Designing a minibinder against UPF0102 protein Mmwyl1_2395

How do you grip an exposed strand on a protein? Its backbone offers hydrogen bonds, but water satisfies those too, so a binder has to pair with the strand while fitting its side chains to the greasy and polar groups alongside. That is our problem with UPF0102 protein Mmwyl1_2395, from Marinomonas. Every structure and change in binding here comes from prediction, not measurement.

The target sequence: MRPVTSFLNRKKAPKNNGDKAEQAAEAFLRKQGLRFVERNFFCRIGEIDLIFLDQNTYVFVEVRFRANNTHGNAAESLGQSKLKKVRNSAALWLQKNNKVNNSSRFDAILFDEKIDSQHLTWLKAVF

Our starting binder, of 64 residues: MSEEERRREEAEKILKRFRERGVIRFEGKRLDAKLSVEDLAEILPYIPDITKNIRGPIIIELKQ

Predicted structure:
């Protein structure tokens, strides 16, 4: 669960790397000219980290942080089950918001070692 | 030669071939690529090695 507004105890920054990675990815995509729509959409069957609009195309974004140089089949194995849940959640979001006739695509933003733009890889339309 | 050094050398070979084929380019500090599925599969394992040497984002669009 992402932090709700805890205005009674507002001395804390984002608590974990997932939260930091999503904030950095959002900032990056805004600078690339995409229009922010929503963060942390949750539904019964899954969740979507970020939702953006690129012209008339809704962009559903999975954000990942990798602290080490692990490679190989990790990306493929992690893509199958999670990406299906993202696709199903996106279909629900499109229906709920009356946007089923819009184009959509699925992007990933990866951070390797550090969470900043110098360590960011943006995979466009990869699932 | 260390494993890290071997990986860096392989990543550099792949980037050189991709540049010669015109499927990647640098725009300032960022690397832009438009790759087939096969090309993406080849370079994806080395993205962490590439990010260590590039001081900007890597942006890859899948060619369809």
């Amino acid at each position: 669960m992402r932090p709700v507004t805890s205005f009674l105890n507002r001395k804390k920054a984002p608590k974990n790397n997932g939260d930091k990675a999503e904030q950095a990815a959002e900032a990056f995509l805004r600078k690339q000219g995409l229009r922010f729509v929503e963060r942390n959409f949750f539904c019964r069957i899954g969740e979507i980290d970020l939702i953006f609009l690129d012209q008339n195309t809704y962009v559903f974004v999975e954000v990942r942080f990798r602290a080490n140089n692990t490679h190989g089949n990790a990306a493929e194995s992690l893509g199958q089950s999670k990406l299906k849940k993202v696709r199903n959640s996106a279909a629900l979001w499109l229906q709920k918001n009356n946007k089923v006739n819009n184009s959509s695509r699925f992007d990933a933003i990866l951070f390797d070692e550090k969470i900043d733009s110098q360590h960011l890889t943006w995979l466009k339309a990869v699932f | 030669m260390s494993e890290e050094e071997r990986r860096r050398e392989e990543a550099e070979k792949i980037l050189k071939r991709f540049r010669e084929r015109g499927v990647i380019r640098f725009e300032g500090k960022r690397l832009d690529a438009k790759l087939s599925v096969e090309d993406l599969a080849e370079i994806l394992p080395y993205i962490p090695d590439i990010t260590k040497n590039i001081r900007g984002p890597i942006i890859i669009e899948l060619k369809q």

The binder's third strand pairs with the target's Leu120, Trp122 and Lys124, and its second helix lies alongside. Each variant is made from the best design so far, which I'll call the template.

1. What happens to predicted binding with Ile60Met/Leu62Val is that it goes down. Both third-strand positions keep their backbone hydrogen bonds. Methionine meets the target's Leu123 as isoleucine does, and valine adds Ala125 to the Val126 contact, but binder Arg30 loses its hydrogen bond to target Gln32. This variant alone can't assign the blame.

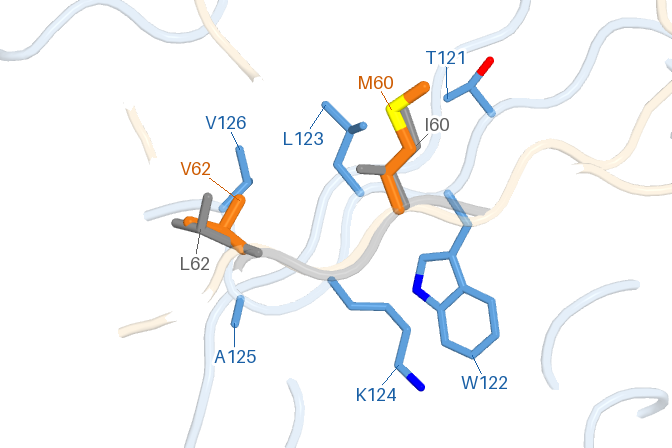
Ile60Met/Leu62Val beside the target's Thr121 to Val126, with old side chains gray, new ones orange and target residues blue. Throughout, dashed lines are the polar contacts of just the one model drawn; the text goes by what most predictions agree on, which may be fewer bonds.

2. When Arg55Lys is introduced into the template, predicted binding holds steady. Either side chain in this binder loop only grazes the target's Gln118, and the positive charge is conserved. We keep the template.

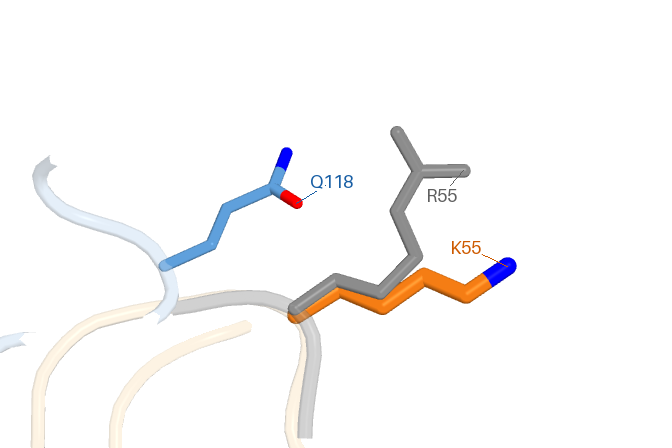
Arg55Lys near the target's Gln118.

3. With Ile60Phe in place, the target is predicted to be engaged less well. The strand pairing and the contact with target Leu123 survive, and binder Ile59 even gains Lys124, so the contacts don't explain the decline. Perhaps beta-branched isoleucine, a natural strand former, fits better than a bulky ring.

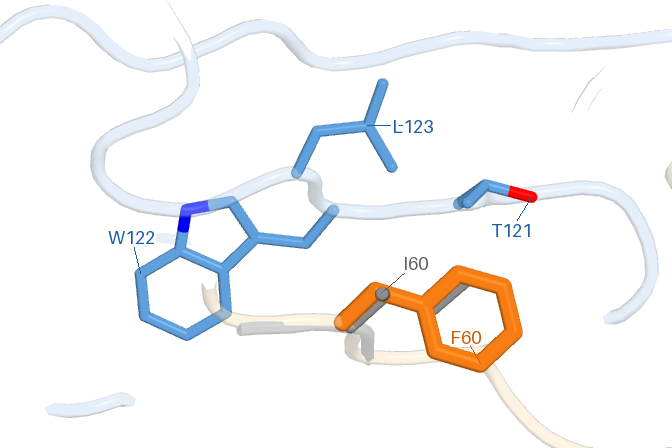
Ile60Phe beside the target's Thr121, Trp122 and Leu123.

4. If I had to sum up the prediction for Ile59Phe in a word, it'd be worse. Isoleucine on this strand rests against the target's Trp122; phenylalanine also reaches Phe28 and Gln32. But binder Pro57 loses Phe28, and binder Arg30 loses Gln32. The ring seems to displace its neighbors from their partners.

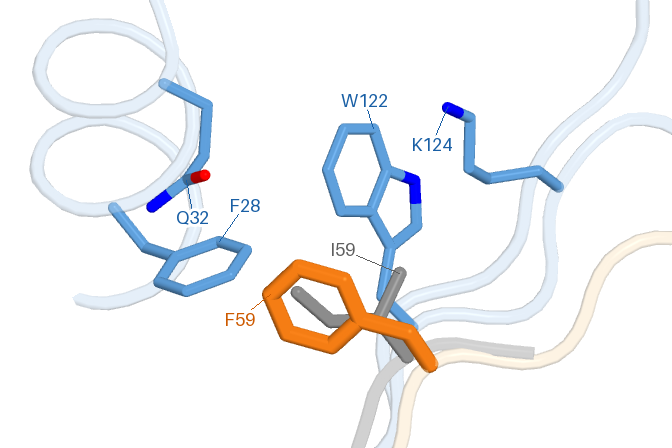
Ile59Phe with the target's Phe28, Gln32, Trp122 and Lys124.

5. The binder with Ile47Ala/Pro48Arg should, by prediction, bind far less avidly than the template. In the second helix, Ile47 normally covers the target's Thr121, while Pro48 meets Asn69, His71 and Asp112. The variant has no reliable placement, so we can't read new contacts or separate the loss of hydrophobic bulk from the arrival of a long, charged side chain.

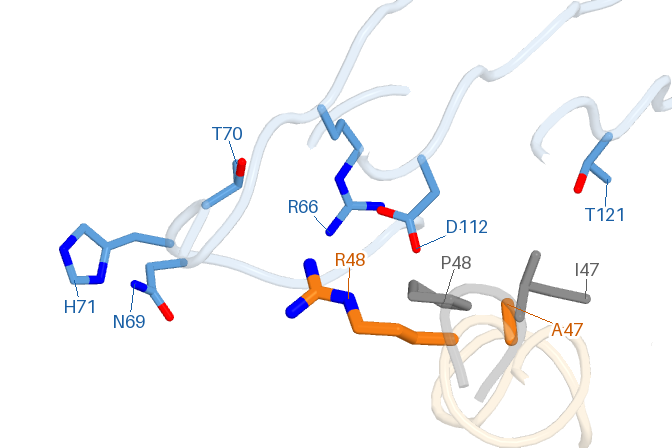
Ile47Ala/Pro48Arg with target residues including Asn69, His71, Asp112 and Thr121.

6. With Ile47Tyr, predicted binding falls sharply. Again the complex can't be modelled with confidence, and this time one mutation is responsible. I'd infer that the space isoleucine occupies against the target's Thr121 can't accommodate a large ring with a polar tip.

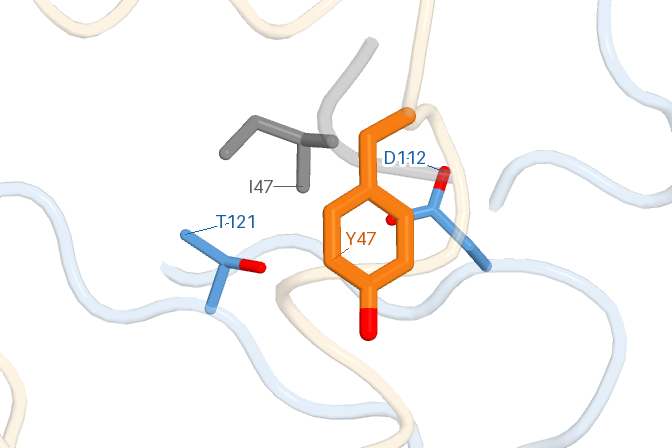
Ile47Tyr, laid onto the template's pose, near the target's Asp112 and Thr121.

7. When Lys52His/Gly56Tyr goes into the template, predicted binding declines steeply. Helix residue 52 gives up its light touch on the target's Asn69 and Glu113. In the loop, glycine skims target Ser117 and Gln118, whereas tyrosine leans on Gln118. Binder Pro48 loses Asn69, and Ile59 gains Lys124. The loop may need glycine's backbone freedom, but neither mutation is tested alone.

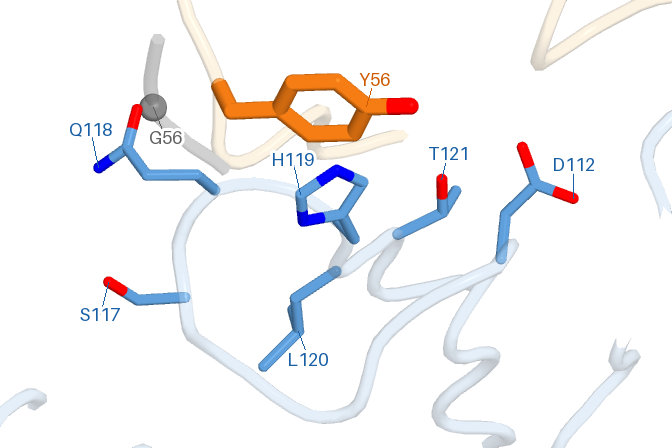
Gly56Tyr beside the target's Ser117 to Thr121 and Asp112.

8. With Glu61Gln in place, the target is engaged about as well as before, according to the prediction. Glutamate on the third strand lies against the target's Lys124, while glutamine only brushes Lys124 and Ala125. The negative charge apparently contributes little, despite the neighboring lysine. The template stays.

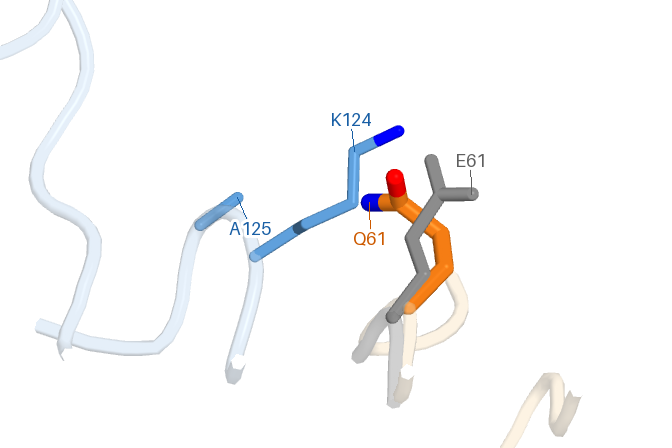
Glu61Gln near the target's Lys124 and Ala125.

9. My word for the predicted effect of Leu62Val alone is better. Valine keeps the backbone hydrogen bond to the target's Lys124 and touches Ala125 as well as Val126, although binder Pro48 loses Asn69 and Glu61 loses Lys124. A compact, beta-branched residue plausibly suits this end of the strand. It also points to Met60 as the liability in the first variant. This becomes our template.

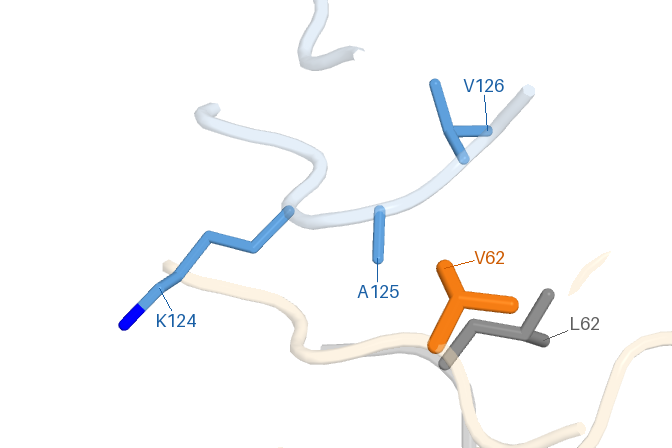
Leu62Val with the target's Lys124, Ala125 and Val126.

10. The binder with Leu44Ile/Thr51His is expected to bind more avidly than the template. Both positions are in the second helix. Leu44 has only a glancing contact with the target's Leu123 in this template; isoleucine settles against Ala75 and Glu76 and makes a backbone hydrogen bond to Asn73.

Thr51 just grazes target Gln118 and Thr121. Histidine lies against His119 and Leu120, and hydrogen-bonds to Thr121 and the backbones of Gln118 and Leu120. A ring that both donates and accepts hydrogen bonds seems well suited there, but the mutations share the credit. We carry both forward.

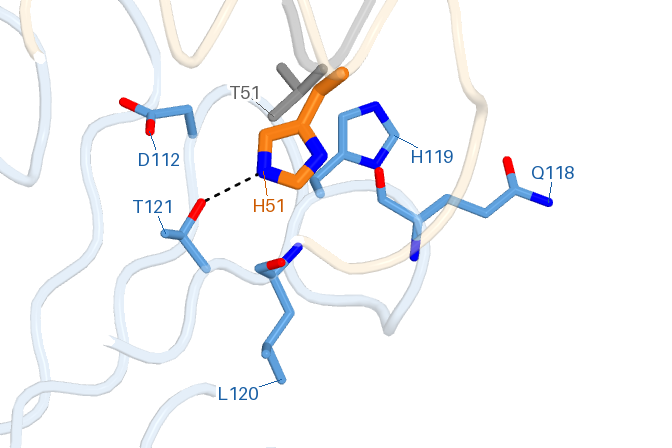
Thr51His beside the target's Gln118 to Thr121 and Asp112.

11. What Lys52Glu/Val62Phe does to predicted binding is lower it. Reversing the charge at helix position 52 removes a faint contact with the target's Glu113. Phenylalanine loses valine's backbone bond to Lys124 and its contact with Val126, merely skimming Lys124 and Ala125. The template's hydrogen bond from binder Gln64 to the Ala125 backbone also goes. The strand end seems to loosen, though either mutation could contribute.

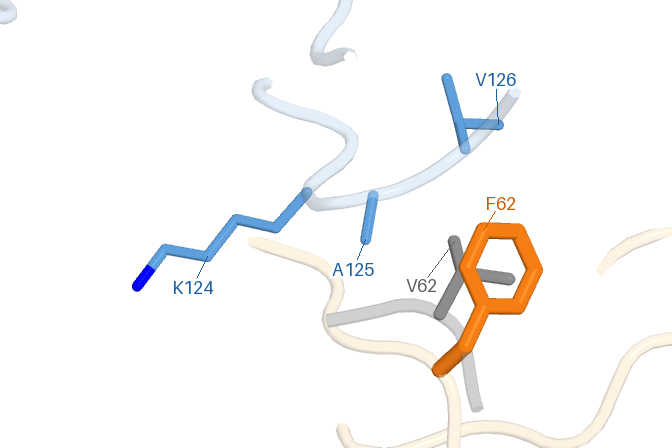
Val62Phe near the target's Lys124, Ala125 and Val126.

12. When Pro45Tyr is introduced, predicted binding drops a long way. This helix proline sits lightly by the target's Asn73 and Glu76; tyrosine presses on Gly72, and the whole binder shifts. Binder Leu40 and Ala41 find new contacts, but Ile44 loses Ala75 and trades its bond to Asn73 for one to Arg66, while Arg30 loses Gln32. The ring probably doesn't fit the original arrangement.

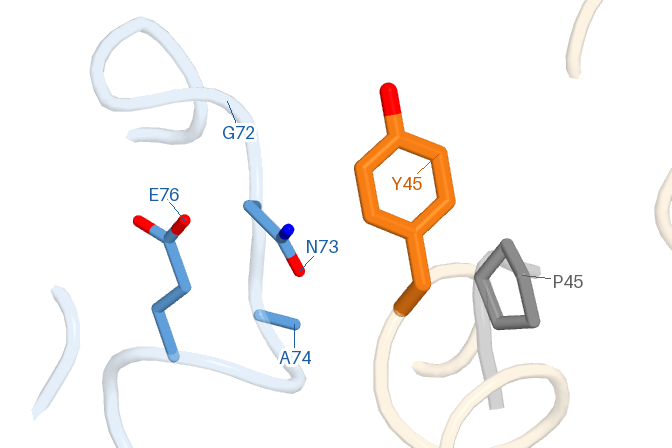
Pro45Tyr with the target's Gly72, Asn73, Ala74 and Glu76.

13. With Arg30Ser in place, the target is predicted to be held as well as by the template. Serine, on the second strand, drops the hydrogen bond to target Gln32. Binder Pro57 gains Leu120, while His51 loses its bond to that residue's backbone. So the Gln32 bond looks dispensable, and its loss alone is unlikely to explain the earlier declines. We keep arginine.

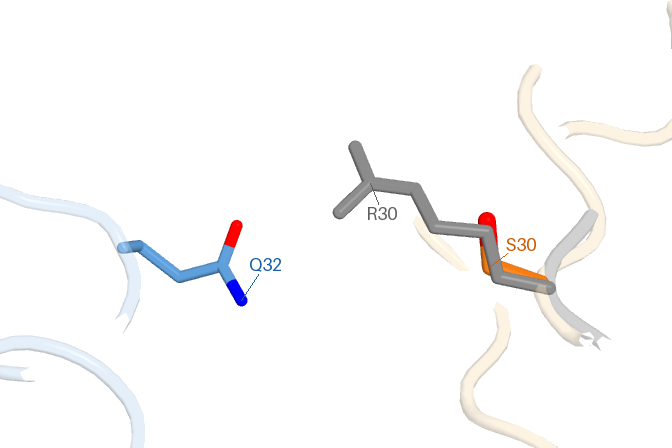
Arg30Ser near the target's Gln32.

14. In a word, the prediction for Ile47Leu is neutral. Leucine covers the target's Thr121 just as isoleucine does. Set beside the tyrosine result, this suggests that size and aliphatic character matter more at this helix position than branching. The template is unchanged.

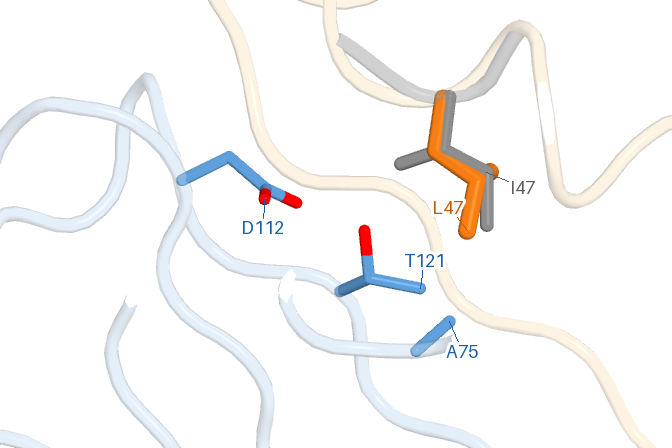
Ile47Leu with the target's Ala75, Asp112 and Thr121.

15. The binder with Val62Trp is predicted to bind less avidly than the template. Tryptophan retains the backbone bond to the target's Lys124 and the contacts with Ala125 and Val126, but binder Gln64 again loses its bond to Ala125. Bulk here may push the binder's tail out of position.

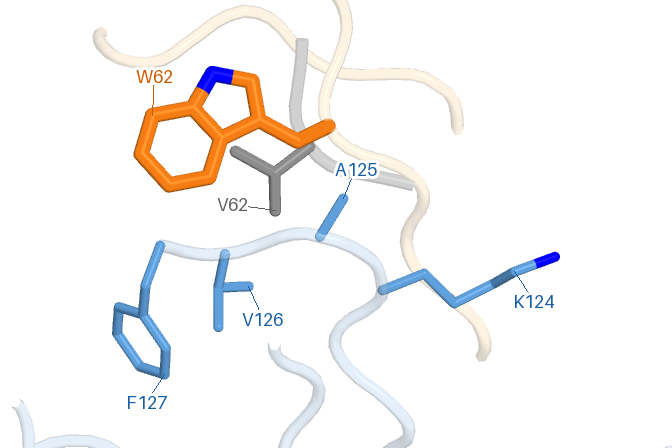
Val62Trp beside the target's Lys124 to Phe127.

16. With Ile47Leu/Ile58Met, predicted binding stays put. Leucine now makes only light contact with the target's Thr121, along with Ala75, Leu110 and Asp112. Methionine on the third strand preserves isoleucine's backbone bonds to Leu120 and Trp122 and its contact with Thr121. A flexible hydrophobic chain seems tolerable there, but we keep the template.

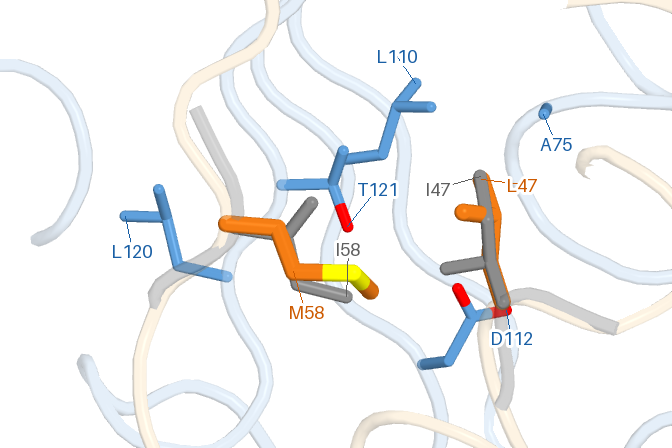
Ile47Leu/Ile58Met with the target's Ala75, Leu110, Asp112, Leu120 and Thr121.

The best design is therefore Leu44Ile/Thr51His/Leu62Val, with a confidently modelled interface and predicted binding far better than at the start.

Its sequence: MSEEERRREEAEKILKRFRERGVIRFEGKRLDAKLSVEDLAEIIPYIPDIHKNIRGPIIIEVKQ

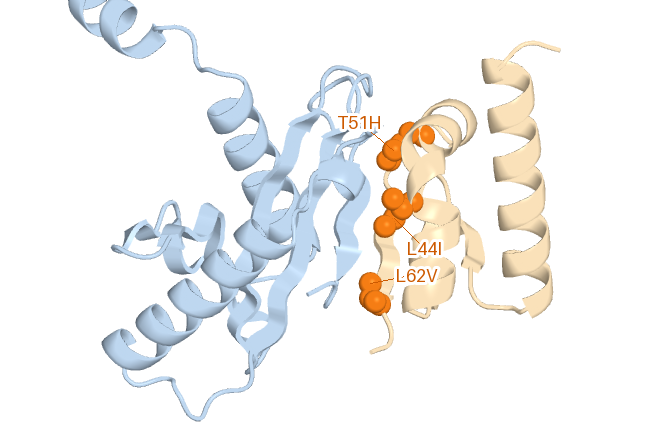
The final complex, with the target pale blue, the binder pale orange and the side chains that differ from the start as orange spheres.

So what does this target want? The predictions favor a strand whose positions 58, 60 and 62 pair with the target's Leu120, Trp122 and Lys124. They favor isoleucine or methionine at binder position 58, isoleucine at 59 and 60, and compact valine at 62, with Gln64 free to reach the target's Ala125 backbone.

On the binder's helix, they favor isoleucine or leucine at 47, over target Thr121, and the pairing of Ile44 by target Ala75 with His51 bonding along the target's Gln118 to Thr121. Pro45 is best retained, as are Pro48 and Gly56 on less direct evidence, while positions 30, 55 and 61 tolerate the polar replacements tried. Above all, the predictions argue against large aromatic side chains at binder positions 45, 47, 59, 60 and 62, even when they add contacts.